The target was a Co-chaperone DjlA N-terminal domain-containing protein from Lachnospiraceae.

Target sequence: MLKDDYIMRMINEMIHAVLVLLLGKDSENGEKLELPEVTEDNTFQKLIAMAGEGQINEAENMLWDLLEDNEIKYFQMALLFYDYLNDLDDDVLEQGDFSREEIADGLARVMKLYGYEDMARTFLI

Starting nanobody, numbered sequentially along its chain: QVQLQESGGGLVQAGGSLRLSCTYSGQISSIIALGWFRQAPGKERETVATILSDSGGTQYADAVKGRFTISRDNAKDTVYLEMNSLKPEDTAVYYCASLERSSGGSTHLNWGQGTQVTVSS

This is the structural model for those sequences.
Amino acid sequence: MLKDDYIMRMINEMIHAVLVLLLGKDSENGEKLELPEVTEDNTFQKLIAMAGEGQINEAENMLWDLLEDNEIKYFQMALLFYDYLNDLDDDVLEQGDFSREEIADGLARVMKLYGYEDMARTFLI
Amino acid sequence: QVQLQESGGGLVQAGGSLRLSCTYSGQISSIIALGWFRQAPGKERETVATILSDSGGTQYADAVKGRFTISRDNAKDTVYLEMNSLKPEDTAVYYCASLERSSGGSTHLNWGQGTQVTVSS
Repeated sequence: MLKDDYIMRMINEMIHAVLVLLLGKDSENGEKLELPEVTEDNTFQKLIAMAGEGQINEAENMLWDLLEDNEIKYFQMALLFYDYLNDLDDDVLEQGDFSREEIADGLARVMKLYGYEDMARTFLI
Repeated sequence: QVQLQESGGGLVQAGGSLRLSCTYSGQISSIIALGWFRQAPGKERETVATILSDSGGTQYADAVKGRFTISRDNAKDTVYLEMNSLKPEDTAVYYCASLERSSGGSTHLNWGQGTQVTVSS
């Protein structure tokens, strides 16, 4: 429980840091950054719906098929996908056969793919 | 807190070149990335180029790839933006910014005052 709270906070701050840098703006009062170009995308909405229904591994696999393009929009989509998973309750993750460590691992792999490996290391220390 | 001071802006003809400089000081150990951002009149601020503090890894907006180069001189605590093949649409106020992480783990952007770049046709 305390370890899970630490991991959730670390993931949240890592995603926030990268999004702030990519967008050139920060949210006020700690609110999540809004990326309507991504959140209104039909493919992203399908990923979130799958994950929310407990098909988390299937959604992650579908996301990773998209990331082979190395475009910045897909990096943003991946960041928001792991942010969504990080916000899920522990029981939803468990029912989907997924863990908070797997969220962190998946996010670290995305960061490495897009050239942000050193930032991922900063937050894991 | 980190202090940022931009310089190097000015008026240049299309096709010309300009180099922006940003000197950073203060709590520089908190810096995890540096970047150049720009805001044209009537538009939102946008990312131009970023450089990661530890690796030196760089990222560029599509509109500037191949024309702009971000670099860092750690000995001078300075980050640069080399701008080549400038176009009128590059006209904007250019901001240096640092992405900083506090001891508590929170991150925030810290902004310079900006320097005007005007590209005439």

All structures and binding effects described here were computed, and none was measured experimentally.

## Round 1: positions 59 and 99

The first replacements were glutamine 59 to isoleucine in CDR2 and leucine 99 to alanine in CDR3. Gln59 had hydrogen-bonded to the target's Tyr114 backbone and rested against Tyr116, while Leu99 had contacted Ala17 and Leu21.

The variant was predicted to bind far worse than the starting design. The nanobody adopted another pose, with Ile59 against the target's Leu21 and Met119, and Ala99 against Val20. Losing a polar anchor, hydrophobic bulk or both may have unseated it.

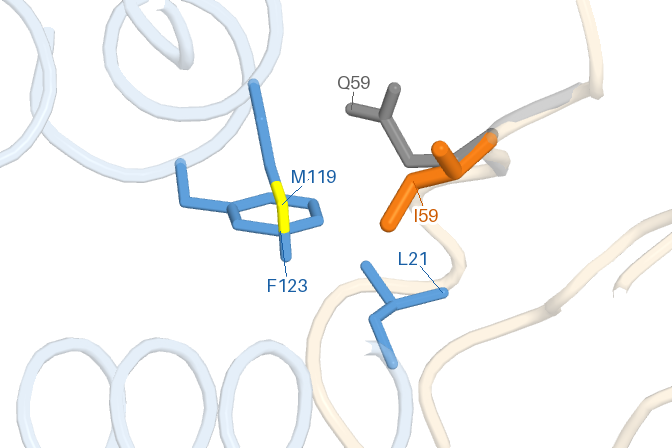
Glutamine 59 to isoleucine near target Leu21, Met119 and Phe123 (blue), with the old side chain in gray, the new in orange, and the old binder superimposed on the new pose. These views use one predicted model apiece and draw its polar contacts as dashes; some don't hold up in repeat predictions, and the text doesn't count them.

## Round 2: position 33

In CDR1, alanine 33, which lay against the target's Leu21, was changed to leucine. The computed verdict was strongly detrimental. No reliable binding mode emerged, suggesting too little room for the larger side chain.

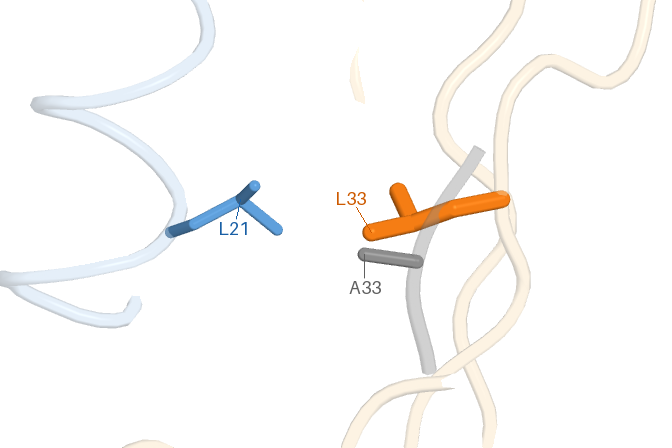
Alanine 33 to leucine, with target Leu21.

## Round 3: position 106

Serine 106 in CDR3, which only grazed the target's Glu13, was changed to lysine. This left the predicted grip essentially unchanged, and the replacement was not kept. Lys106 lay against Glu13 and the binder's Thr107 gained a hydrogen bond to it, but the opposite charges formed no salt bridge.

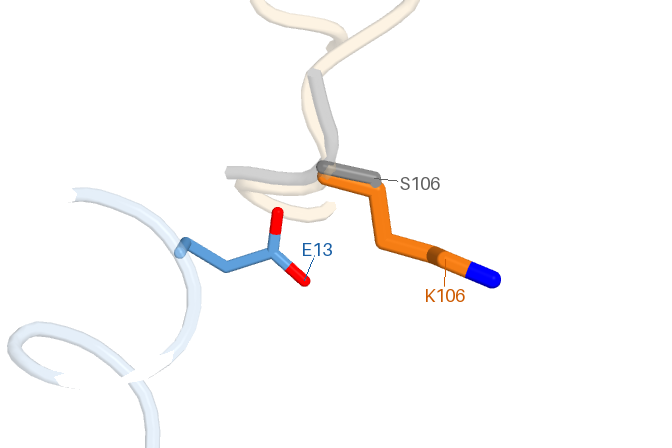
Serine 106 to lysine, with target Glu13.

## Round 4: positions 105 and 109

Two CDR3 replacements came together, glycine 105 to leucine and leucine 109 to methionine. Gly105 had brushed the target's Glu13 and Phe123, and Leu109 had contacted Val20 and Lys25.

The expected effect on affinity was severely detrimental, and the variant could not be placed with confidence. The loop may have needed glycine's flexibility, although the methionine could also have been responsible.

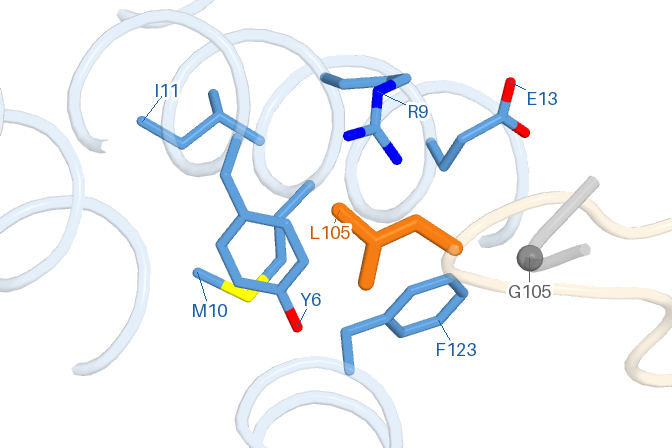
Glycine 105 to leucine, superimposed on the earlier pose, with target Tyr6, Arg9, Met10, Ile11, Glu13 and Phe123.

## Round 5: positions 106 and 109

Serine 106 to arginine was paired with leucine 109 to phenylalanine. The serine had marginal contact with the target's Glu13, and the leucine sat against Val20 and Lys25.

The variant was predicted to perform better and became the best design so far. Phe109 covered the target's Ala17, Val20 and Leu21, whereas Arg106 still only grazed Glu13. The binder's Arg45 gained a hydrogen bond to the Gly24 backbone, and Thr47 met Leu21. Thr107 traded contacts with His16 and Ala17 for a hydrogen bond to Glu13, and Ser55 lost its packing against Asp118. An aromatic ring plausibly suited the nonpolar helix face, but neither replacement was tested alone.

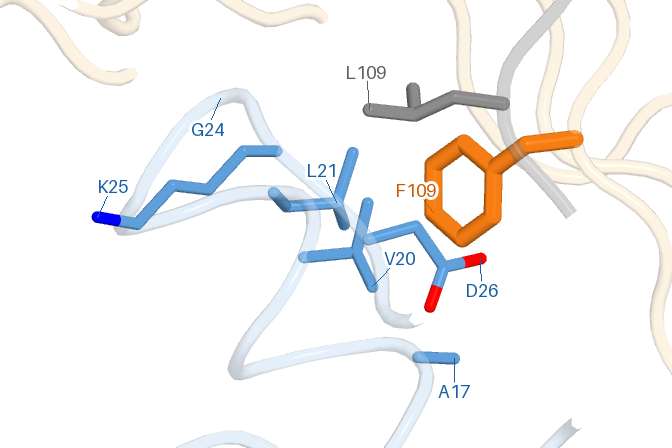
Leucine 109 to phenylalanine, with target Ala17, Val20, Leu21, Gly24, Lys25 and Asp26.

## Round 6: positions 52 and 109

The next replacements were leucine 52 to isoleucine in CDR2 and phenylalanine 109 to tyrosine. Leu52 had contacted the target's Tyr116, Asp118 and Met119, and Phe109 had covered Ala17, Val20 and Leu21.

With both in the sequence, predicted affinity was much lower. Ile52 lost contact with Asp118, while Tyr109 stopped packing against Ala17 and hydrogen-bonded to the Ala17 and Leu21 backbone. The cost may have come from burying a hydroxyl in a nonpolar patch or from isoleucine's different branching.

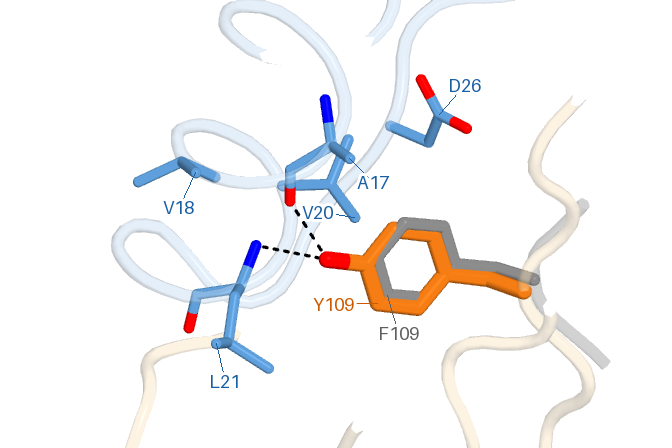
Phenylalanine 109 to tyrosine, with target Ala17, Val18, Val20, Leu21 and Asp26.

## Round 7: position 32

Isoleucine 32 in CDR1, which touched the target's Phe123, was changed to methionine. The variant was predicted to bind about as well as the best design so far and was not kept. Met32 also reached Met119 and Thr122, but immobilizing a more flexible side chain may have offset the added contact.

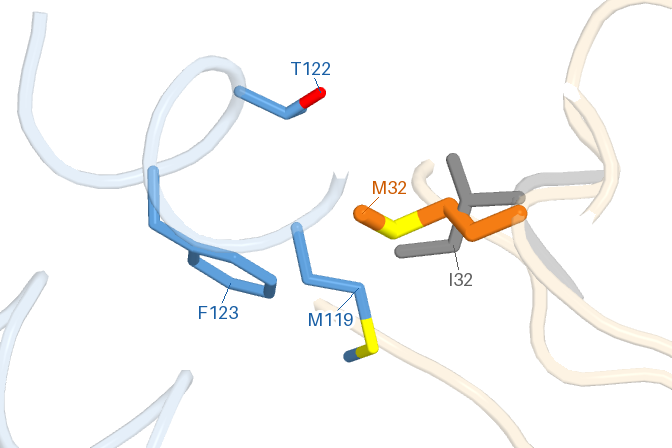
Isoleucine 32 to methionine, with target Met119, Thr122 and Phe123.

## Round 8: position 33

Alanine 33, still against the target's Leu21, was changed to tyrosine. The modelled verdict was heavily detrimental. As with leucine, no dependable pose was found, reinforcing the inference that this space admitted only a small residue.

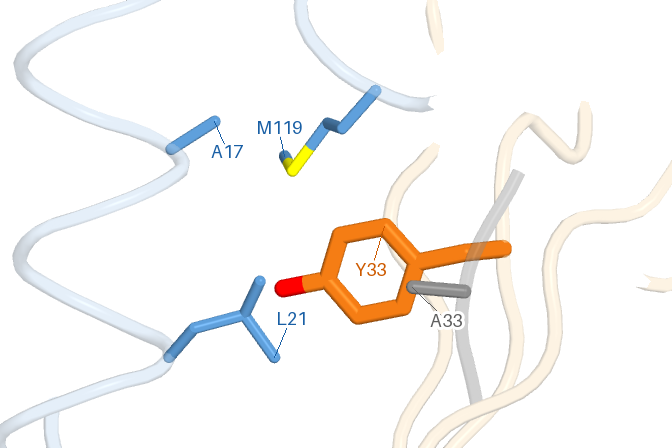
Alanine 33 to tyrosine, with target Ala17, Leu21 and Met119.

## Round 9: position 55

Serine 55 in CDR2 was changed to arginine. It had hydrogen-bonded to the target's Asp118 through both backbone and side chain.

The replacement greatly loosened the predicted grip. Those bonds disappeared, and Arg55 lay near the target's similarly charged Arg121. Lost bonding and repulsion probably both contributed.

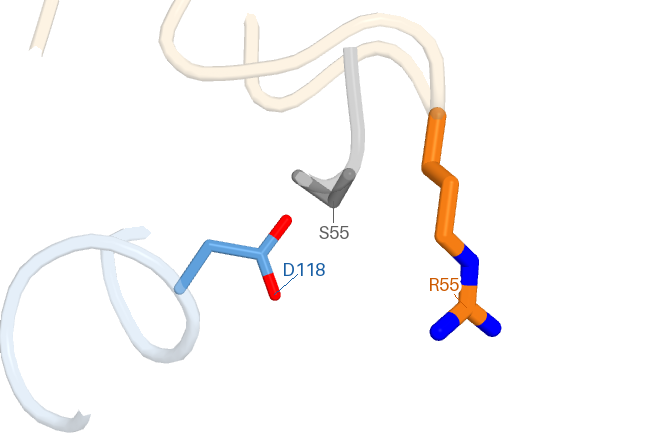
Serine 55 to arginine, with target Asp118.

## Round 10: position 55

The same serine 55, hydrogen-bonded to the target's Asp118, was changed to asparagine. The expected effect on affinity was detrimental, though less so than with arginine. Asn55 kept a side-chain hydrogen bond and lay against Asp118, but the backbone bond was lost, as was the contact of the binder's Leu52 with Met119. Even a modestly larger residue seemed to disturb the loop's fit.

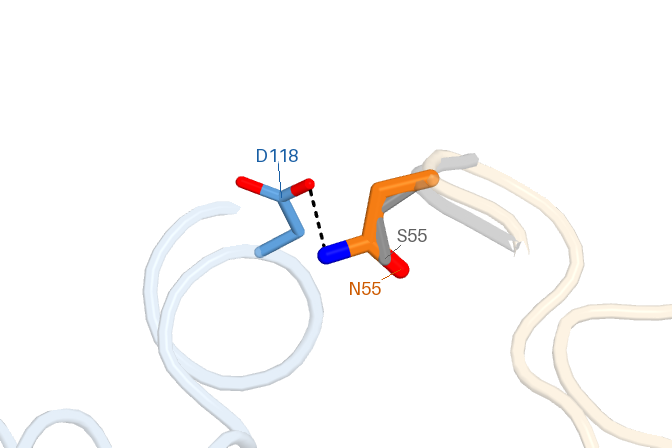
Serine 55 to asparagine, with target Asp118.

## Round 11: positions 101 and 105

In CDR3, arginine 101 to serine accompanied glycine 105 to phenylalanine. Arg101 had hydrogen-bonded to the target's Thr122 backbone and lain against Thr122 and Phe123. Gly105 had skimmed Met10, Glu13 and Phe123.

The variant was predicted to perform far worse than the best design so far, and its placement was uncertain. Removing the arginine anchor or crowding the glycine site could each explain this.

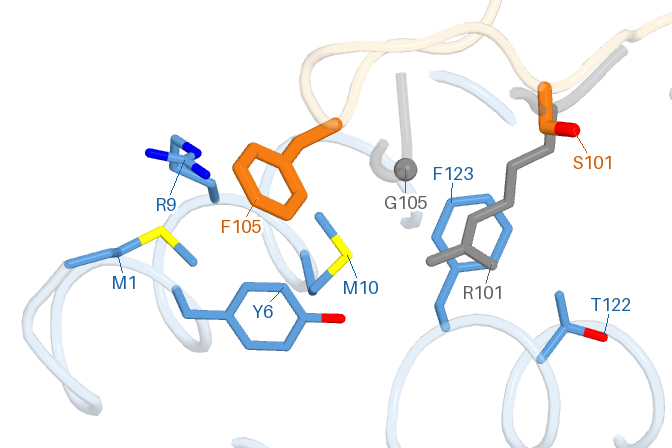
Glycine 105 to phenylalanine and arginine 101 to serine, superimposed on the earlier pose, with target Met1, Tyr6, Arg9, Met10, Thr122 and Phe123.

## Round 12: positions 55 and 101

Serine 55 to aspartate was combined with arginine 101 to serine. The original residues had engaged the target's Asp118 and its Thr122 and Phe123, respectively.

With these replacements, computed affinity fell sharply. Asp55 brought a negative charge close to Asp118, and Ser101 made no persistent contact. Either change could account for the loss.

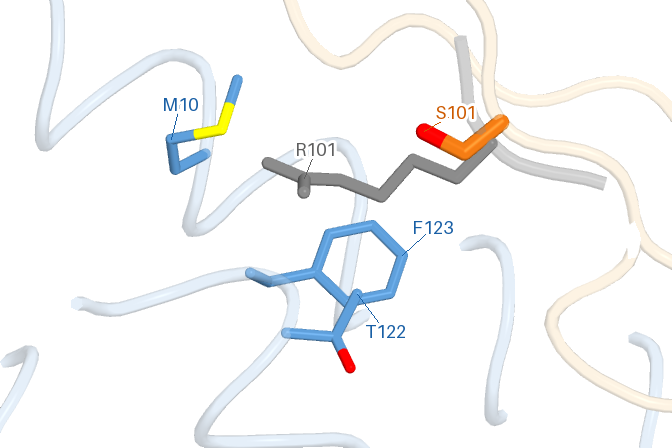
Arginine 101 to serine, with target Met10, Thr122 and Phe123.

## Round 13: position 104

Glycine 104 in CDR3, which had no consistent contact with the target, was changed to glutamine. Predicted binding was about equal to that of the best design so far, which was retained. Gln104 hydrogen-bonded to the target's Arg9 only through its backbone, so the side chain probably added little.

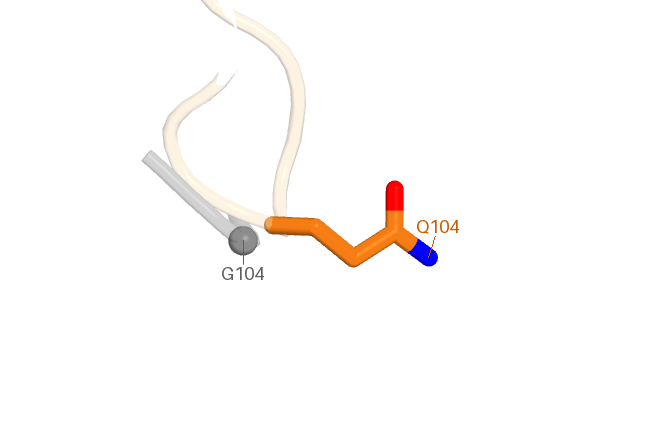
Glutamine in place of glycine 104, with no target residue near enough to draw.

## Round 14: position 54

Aspartate 54 in CDR2, in faint contact with the target's Asp118, was changed to glutamate. The computed verdict was beneficial, and this variant became the best design so far. Glu54 formed a salt bridge with the target's Arg121, and the binder's Gly104 gained a backbone hydrogen bond to Arg9. The extra methylene probably supplied the reach for an attraction that outweighed repulsion from nearby Asp118.

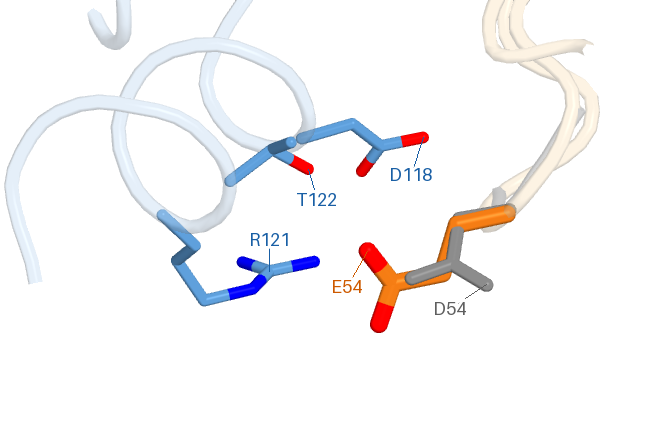
Aspartate 54 to glutamate, with target Asp118, Arg121 and Thr122.

## Round 15: positions 52 and 104

Leucine 52 to valine was paired with glycine 104 to aspartate. Leu52 had rested against the target's Tyr116, Asp118 and Met119, and the Gly104 backbone had bonded to Arg9.

The pair greatly weakened the predicted grip. Val52 kept the same neighbors, but Asp104 lost the bond to Arg9. Elsewhere, the binder's Thr47 and Arg101 lost packing against Leu21 and Thr122, while Ile32 and Thr107 gained it against Thr122 and Ala17. These shifts did not clearly explain so large a loss.

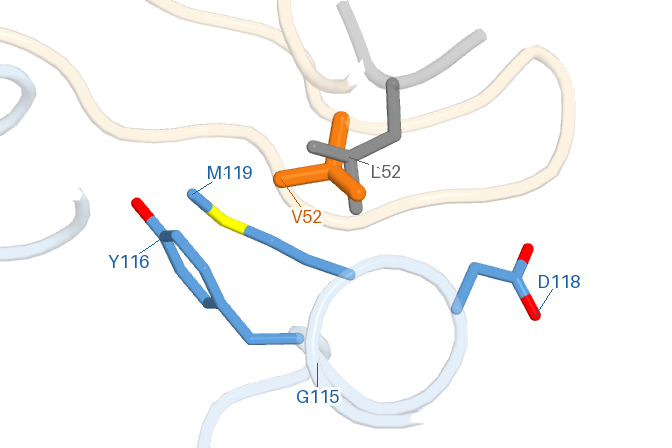
Leucine 52 to valine, with target Gly115, Tyr116, Asp118 and Met119.

## What the predictions favored

The best design overall came from round 14 and was predicted to bind better than the starting nanobody. It carried aspartate 54 to glutamate, serine 106 to arginine and leucine 109 to phenylalanine. In its confidently modelled interface, Arg106 formed a salt bridge with the target's Glu13.

Final sequence: QVQLQESGGGLVQAGGSLRLSCTYSGQISSIIALGWFRQAPGKERETVATILSESGGTQYADAVKGRFTISRDNAKDTVYLEMNSLKPEDTAVYYCASLERSSGGRTHFNWGQGTQVTVSS

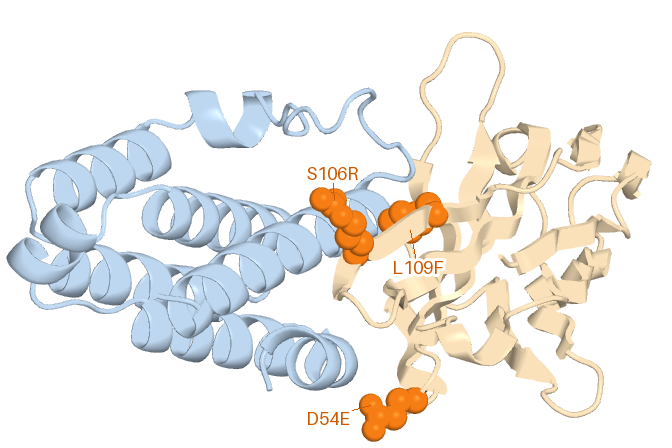
The final complex, with the target in pale blue, the binder in pale orange and the replaced side chains as orange spheres.

The predictions favored nonpolar cover for the target's Ala17, Val20 and Leu21, supplied by the binder's Phe109, Leu99 and small Ala33. Beside this patch, framework residues Arg45 and Thr47 bonded to the target's backbone, and Glu44 paired with Lys25. Around the target's Tyr114 to Phe123, the favored binder had hydrophobic Leu52 and Ile32, backbone-bonding Gln59 and Arg101, a small neutral hydroxyl at position 55 for Asp118, and a long acidic side chain at position 54 for Arg121.

The clearest things to avoid were bulk at binder position 33 and larger or charged residues at position 55. Enlarging Gly105, shortening Leu99 or Arg101, replacing Gln59, putting isoleucine or valine at 52, methionine or tyrosine at 109, or aspartate at 104 also appeared unfavorable, although each was tested only alongside another replacement.